# Designing a nanobody against a gene transfer agent protein

A phenylalanine on a helix, one turn from a glutamate, is the landmark of this site on a gene transfer agent family protein from Sphingomonadaceae. Nothing here is measured: all structures and outcomes are computed predictions.

Target: MHTNPHQSRSAVLENVFVHDGYFRLALRIGELITLQEKTGVGPYVLANRIVHGEWRVTDITETVRLALIGGGMGEQQAYDLVTRAITPGNLMTYAGLAGEALFAAIMGVDDEQPEAIDGEGDEDPFPQTPVD

Starting nanobody: QVQLQESGGGLVQAGGSLRLSCAASGRTSSTPIMGWFRQAPGKEREFVAAVLARYGVTYYADSVKGRFTISRDNAKNTVFLQMNSLKPEDTAVYYCAGSERLGLLDLIENADYWGKGTQVTVSS

Numbering runs sequentially along each chain rather than by an antibody scheme, and all mutations are in the binder.

At the start, the binder's CDR2 gathers Leu52, Tyr55 and Val57 around target Phe103, while Arg54 and Tyr55 make polar contacts with target Glu100. From CDR3, Leu102 lies against the same helix, and Leu104 forms a backbone hydrogen bond with target Val51.

## 1. Pro32 to Lys, Leu102 to Phe, Leu105 to Thr

In simulations of the complex, this variant is predicted to bind more favorably than the starting design, so it becomes the running best. In CDR1, Pro32 only grazes target Glu100, whereas Lys32 forms a salt bridge with it. The larger Phe102 keeps the leucine's contacts and adds target Val51 and Gly96, plausibly because glycines leave room for a ring against the helix.

Thr105 retains target His52 but loses Gly53, and binder Arg101 leaves target Thr93 as the pose shifts. No single mutation can take the credit.

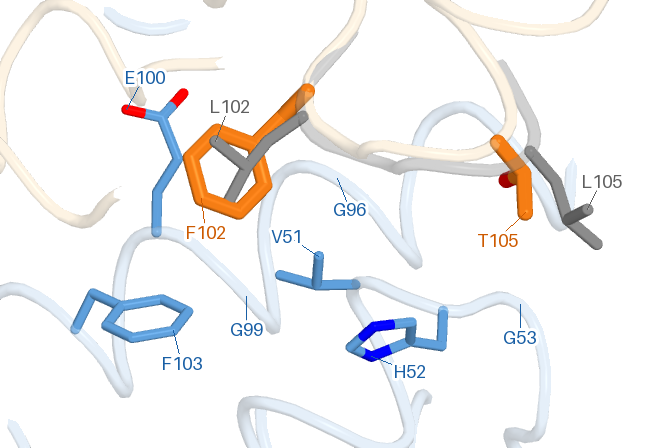
Leu102 to Phe and Leu105 to Thr, with old side chains gray, new ones orange, and target residues including Val51, His52 and Phe103 blue. Here and below, any dashes link polar atoms that lie close in one sampled model; the discussion ignores those that don't recur across predictions.

## 2. Arg27 to His, Ser30 to Tyr, Arg54 to Met

The way I see it, these mutations are a large loss for predicted binding, with no reliable placement of the nanobody. Neither CDR1 residue has a steady partner beforehand, but Arg54 pairs with target Glu100 and touches Val109 and Pro114. Neutral methionine cannot form that salt bridge, though the CDR1 changes may matter too.

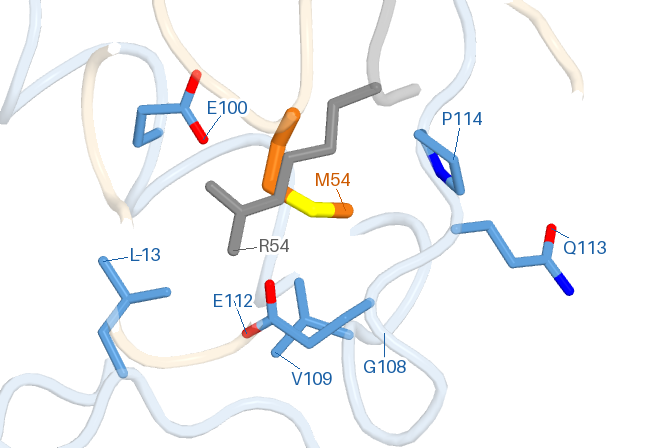
Arg54 to Met near target Glu100, Val109 and Pro114.

## 3. Tyr55 to His, Gly103 to Leu

It seems that this pair, placed in the running best, is strongly unfavorable to modelled binding. Tyr55 hydrogen-bonds to both the side chain and backbone of target Glu100. The shorter histidine stays against target Phe103 but bonds to the Gly108 backbone instead.

Binder Gly103 merely brushes target Val51, while Leu103 reaches target Ile50, Ala95 and Gly96 in a shifted pose. I suspect this extra packing cannot repay the lost glutamate bonds or lost loop flexibility.

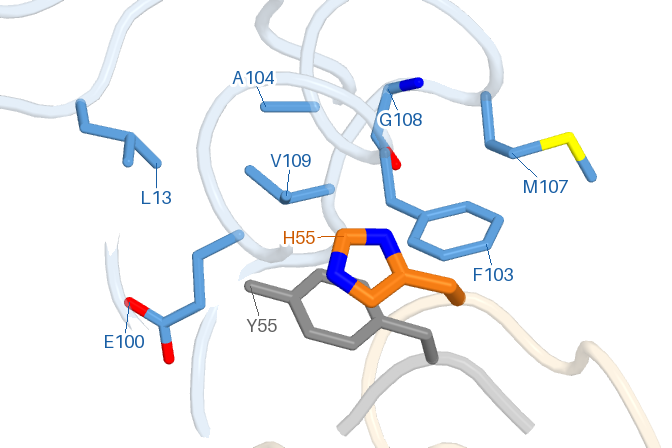
Tyr55 to His near target Glu100, Phe103 and Gly108.

## 4. Tyr55 to Asn, Val57 to Phe

Taken on its own, this pair appears to disfavor predicted binding severely, and the complex becomes uncertain. Asparagine probably lacks the reach and surface that let Tyr55 engage target Glu100, Phe103 and Ala104. A ring at position 57 might also crowd the spot where valine meets target Phe103 and Met107.

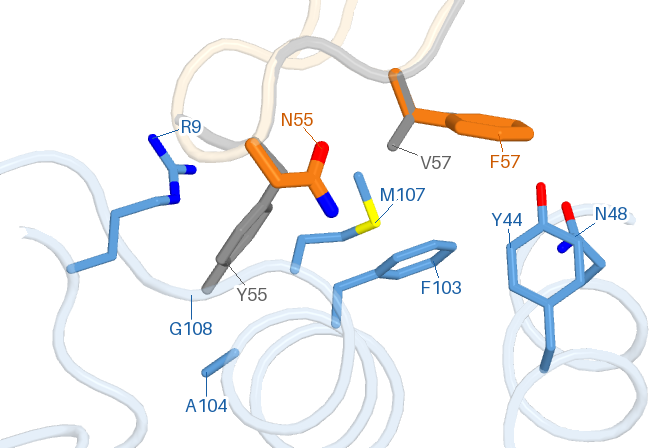
Tyr55 to Asn and Val57 to Phe, overlaid on the earlier pose near target Tyr44, Phe103 and Met107.

## 5. Leu52 to Val, Leu104 to Thr

In simulations, this variant is predicted to bind far less favorably than the running best and finds no dependable pose. Leu52 normally rests against target Phe103, and Leu104 against target Val51. Both replacements are shorter and branch near the backbone, which could loosen packing or disturb the main-chain hydrogen bond at binder position 104.

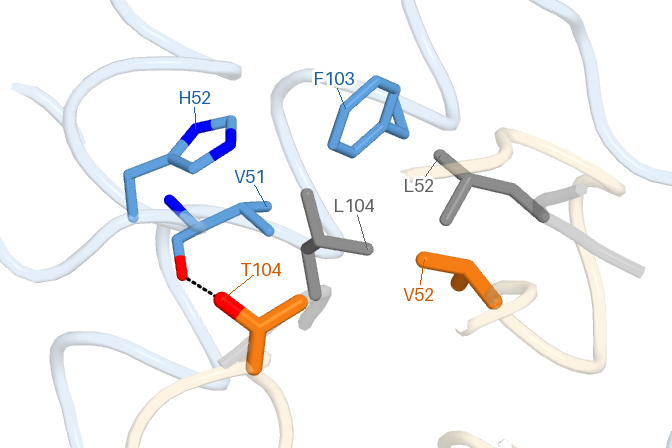
Leu104 to Thr and Leu52 to Val near target Val51, His52 and Phe103.

## 6. Leu52 to Phe, Arg101 to Phe

As I read it, this pair is a non-event for predicted binding, and it is not kept. The pose adjusts, and position 52 trades target Phe103 for Val51, perhaps an even exchange of hydrophobic contacts. Position 101 in CDR3 has no lasting partner with either side chain.

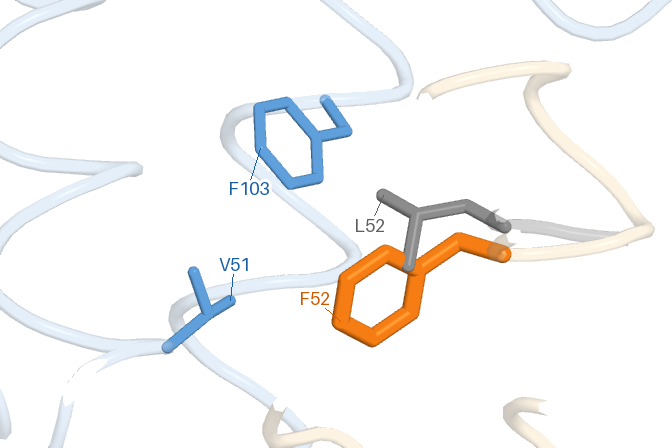
Leu52 to Phe near target Val51 and Phe103.

## 7. Ala53 to Trp, Glu100 to Thr

It seems that these mutations are favorable to computed binding, and both join the running best. Neither position 53 in CDR2 nor the binder's own position 100 in CDR3 steadily touches the target, before or after. The pose shifts and Tyr55 gains target Val109, suggesting an indirect effect that the contacts do not fully explain.

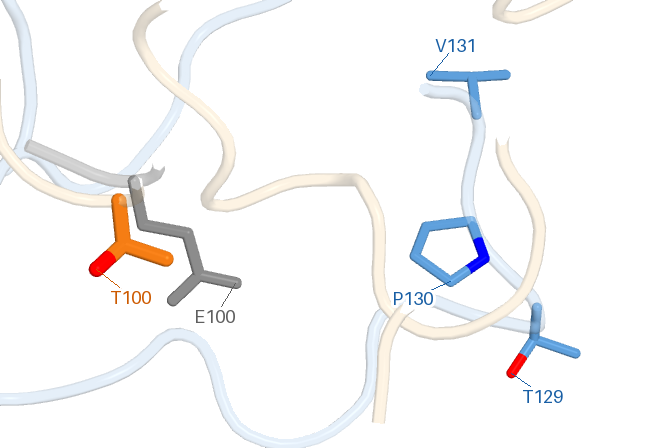
Binder Glu100 to Thr, shown with target Thr129, Pro130 and Val131.

## 8. Ser30 to Thr, Arg54 to Tyr, Tyr55 to Phe

Taken together, these mutations appear to disfavor modelled binding heavily, leaving no trustworthy structure. Ser30 has no stable contact to lose, and Arg54 by now only leans on target Val109. Phe55 lacks the hydroxyl that bonds to target Glu100, making it my main suspect, though it is not tested alone.

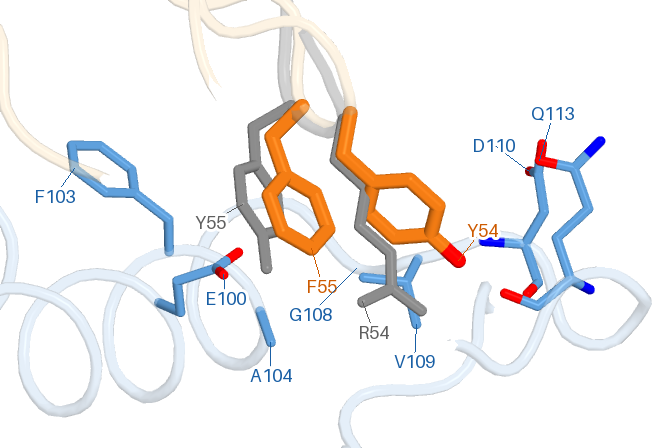
Tyr55 to Phe and Arg54 to Tyr, overlaid on the earlier pose near target Glu100, Phe103 and Val109.

## 9. Lys32 to Trp, Arg54 to Leu, Phe102 to Arg

From the simulations, this variant is expected to bind much less favorably than the running best, and its position is unresolved. Tryptophan cannot replace the Lys32 salt bridge to target Glu100, and Leu54 changes the side chain facing target Val109. Arg102 puts a charge where a ring covers target Gly96, Gly99 and Phe103, probably a poor match for that nonpolar surface.

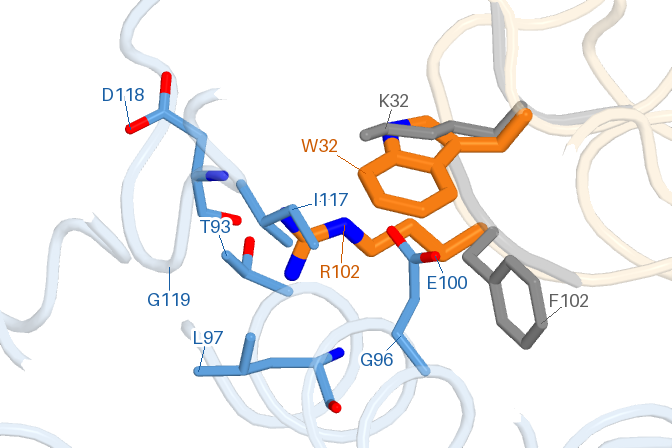
Phe102 to Arg and Lys32 to Trp, overlaid on the earlier pose near target Gly96, Glu100 and Ile117.

## 10. Leu104 to His, Thr105 to Leu

To my eye, this pair is a major loss for predicted binding. Leu104 lies against target Val51 and His52, but the more polar His104 moves to target Gly53 and Met92. Position 105, previously in only glancing contact, takes over the backbone bond to target Val51. Meanwhile Tyr55 loses its hold on target Glu100, so the CDR3 rearrangement seems to unsettle CDR2 as well.

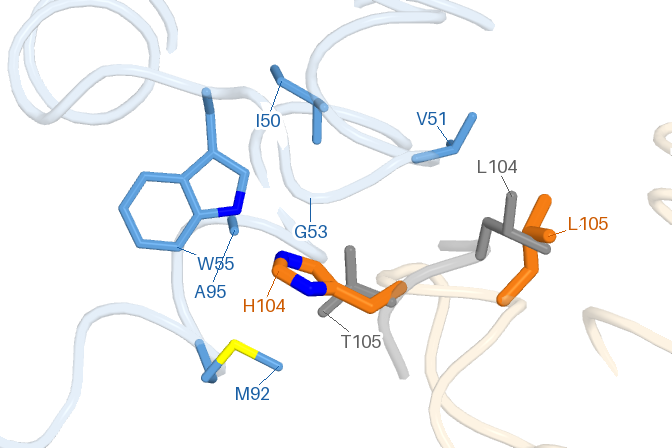
Leu104 to His and Thr105 to Leu near target Val51, Gly53 and Met92, with the old binder overlaid on the new pose.

## 11. Leu107 to Phe, Ala111 to Pro

It seems that this pair, added to the running best, is favorable to predicted binding, and it is carried forward. Neither CDR3 position holds a target contact in either form. As the pose moves, Lys32 adds packing against target Glu100 and Leu52 picks up target Val51. Proline may stiffen the loop and phenylalanine may brace it, but that is inference.

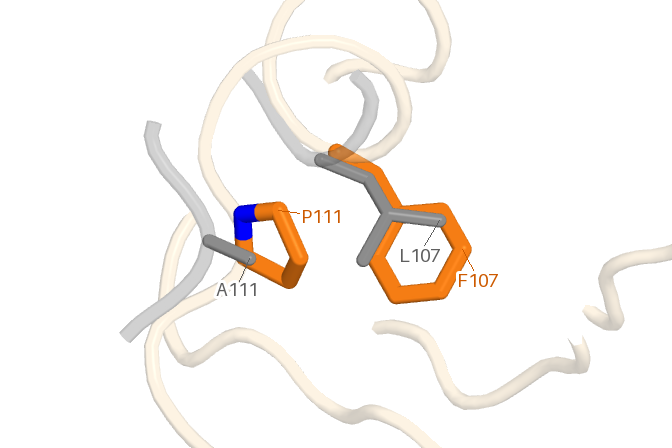
Ala111 to Pro and Leu107 to Phe, with no target residue near enough to draw.

## 12. Lys32 to Phe, Tyr55 to Phe

By itself, this pair appears to disfavor computed binding sharply. Both rings still touch target Glu100, but the salt bridge and hydrogen bond are gone. Position 55 also loses target Val109, and binder Tyr59 stops packing against target Asn48. The likely lesson is that a covered carboxylate needs polar partners.

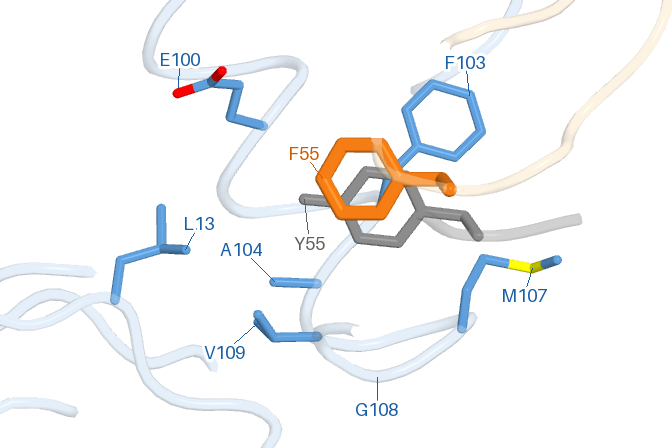
Tyr55 to Phe near target Glu100, Phe103, Ala104 and Met107.

## 13. Arg54 to Lys, Tyr55 to Glu, Phe102 to Asp

In simulations, this variant is predicted to bind far less favorably than the running best, with no convincing arrangement. Lys54 preserves the charge beside target Val109, but the other mutations replace the rings flanking target Phe103 with acids. That presumably sacrifices packing while repelling target Glu100.

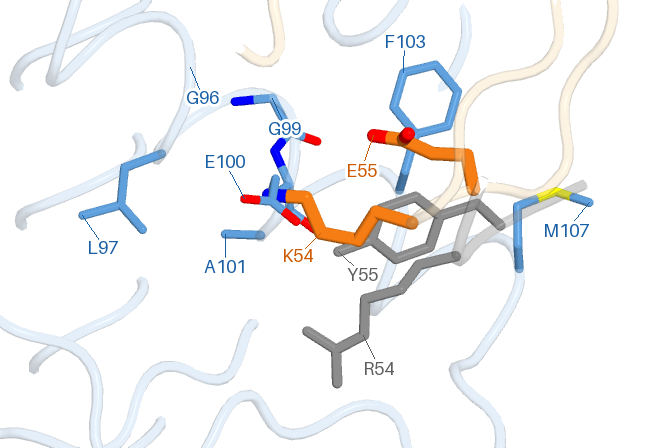
Tyr55 to Glu and Arg54 to Lys, overlaid on the earlier pose near target Glu100, Phe103 and Met107.

## 14. Ser29 to Tyr, Val57 to Ala

The way I see it, these mutations leave predicted binding about level, and neither is kept. Ser29 skims target Ile117, while Tyr29 just as lightly meets target Asp124 and Phe126. The smaller Ala57 keeps target Phe103 but loses Met107. Binder Arg54 exchanges its contact with target Val109 for a backbone bond to Asp110, which may compensate.

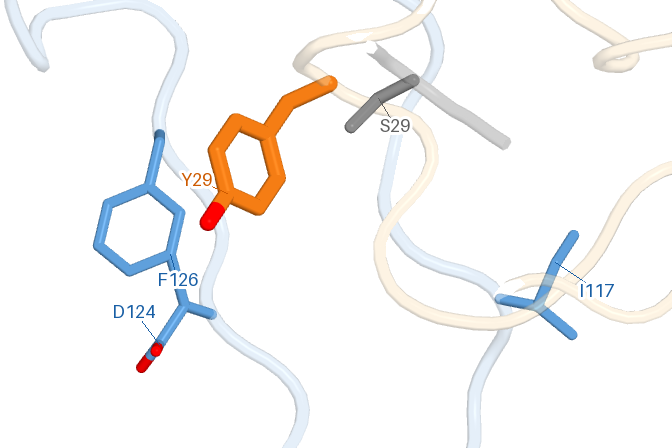
Ser29 to Tyr near target Ile117, Asp124 and Phe126.

## 15. Thr100 to Asp, Thr105 to Ala

It seems that this pair is inconsequential for modelled binding, so the running best stands. Binder position 100 still has no regular partner. Thr105 by now bonds to the backbones of target Val51 and His52, and alanine keeps the Val51 bond, which needs no hydroxyl, while simply resting against His52. Binder Leu52 and Tyr59 lose packing with target Val51 and Asn48, respectively, at no evident net cost.

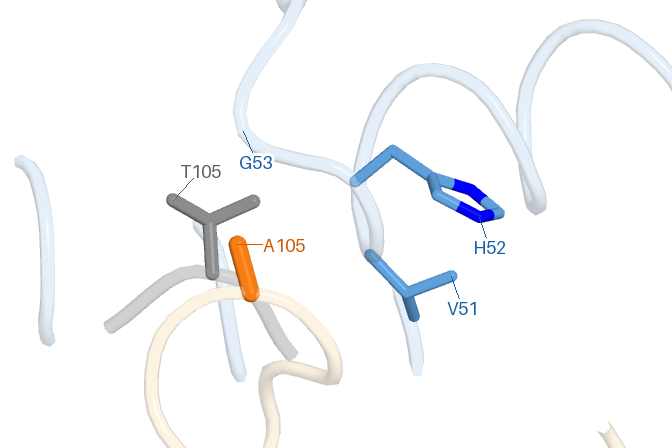
Thr105 to Ala near target Val51, His52 and Gly53.

## 16. Arg27 to Lys, Phe102 to Lys

Taken as a pair, these mutations appear to disfavor predicted binding greatly, and no credible pose emerges. Arg27 now forms a salt bridge with target Glu123, which lysine could in principle preserve. The likelier culprit is Lys102, a flexible, charged chain replacing the ring that spans target Val51, Gly96, Gly99 and Phe103.

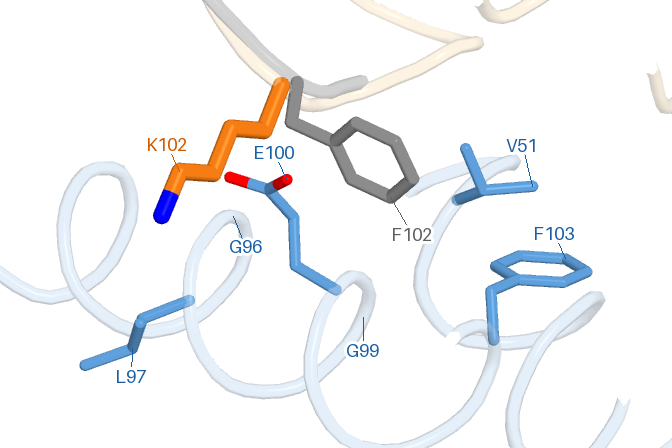
Phe102 to Lys, overlaid on the earlier pose near target Val51, Gly99 and Phe103.

## What this target wants

The overall best is variant 11, predicted to bind far better than the start, with a confidently modelled interface. It carries Pro32 to Lys, Ala53 to Trp, Glu100 to Thr, Leu102 to Phe, Leu105 to Thr, Leu107 to Phe and Ala111 to Pro.

Final nanobody: QVQLQESGGGLVQAGGSLRLSCAASGRTSSTKIMGWFRQAPGKEREFVAAVLWRYGVTYYADSVKGRFTISRDNAKNTVFLQMNSLKPEDTAVYYCAGSTRFGLTDFIENPDYWGKGTQVTVSS

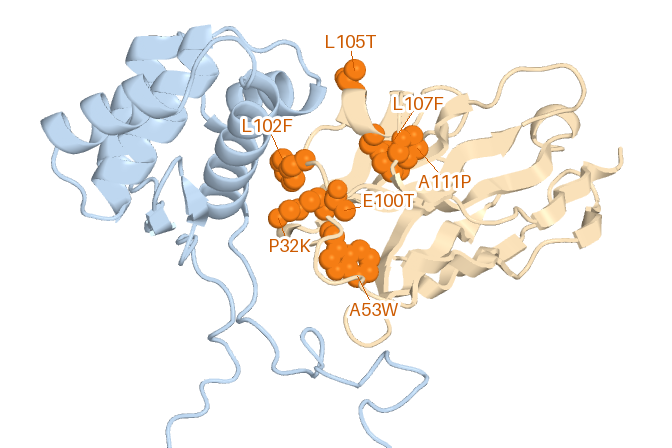
The final complex, with the target pale blue, the binder pale orange and side chains that differ from the start as orange spheres.

The predictions favor hydrophobic cover for target Phe103 and Val51, combined with polar partners for target Glu100. On the binder, that means tyrosine at 55 for both ring and hydroxyl, a positive charge at 32, phenylalanine at 102 and a sizeable hydrophobe at 52. They also favor leucine at 104, with its backbone bond to target Val51, and keeping Arg54. Positions 57 and 105 tolerate alanine in the combinations tried, and loop positions outside the interface are worth exploring.

Because the mutations come in groups, these individual roles remain inferences. Still, the predictions argue against a charge at binder position 102, a polar side chain at 104 and each tested replacement of Tyr55.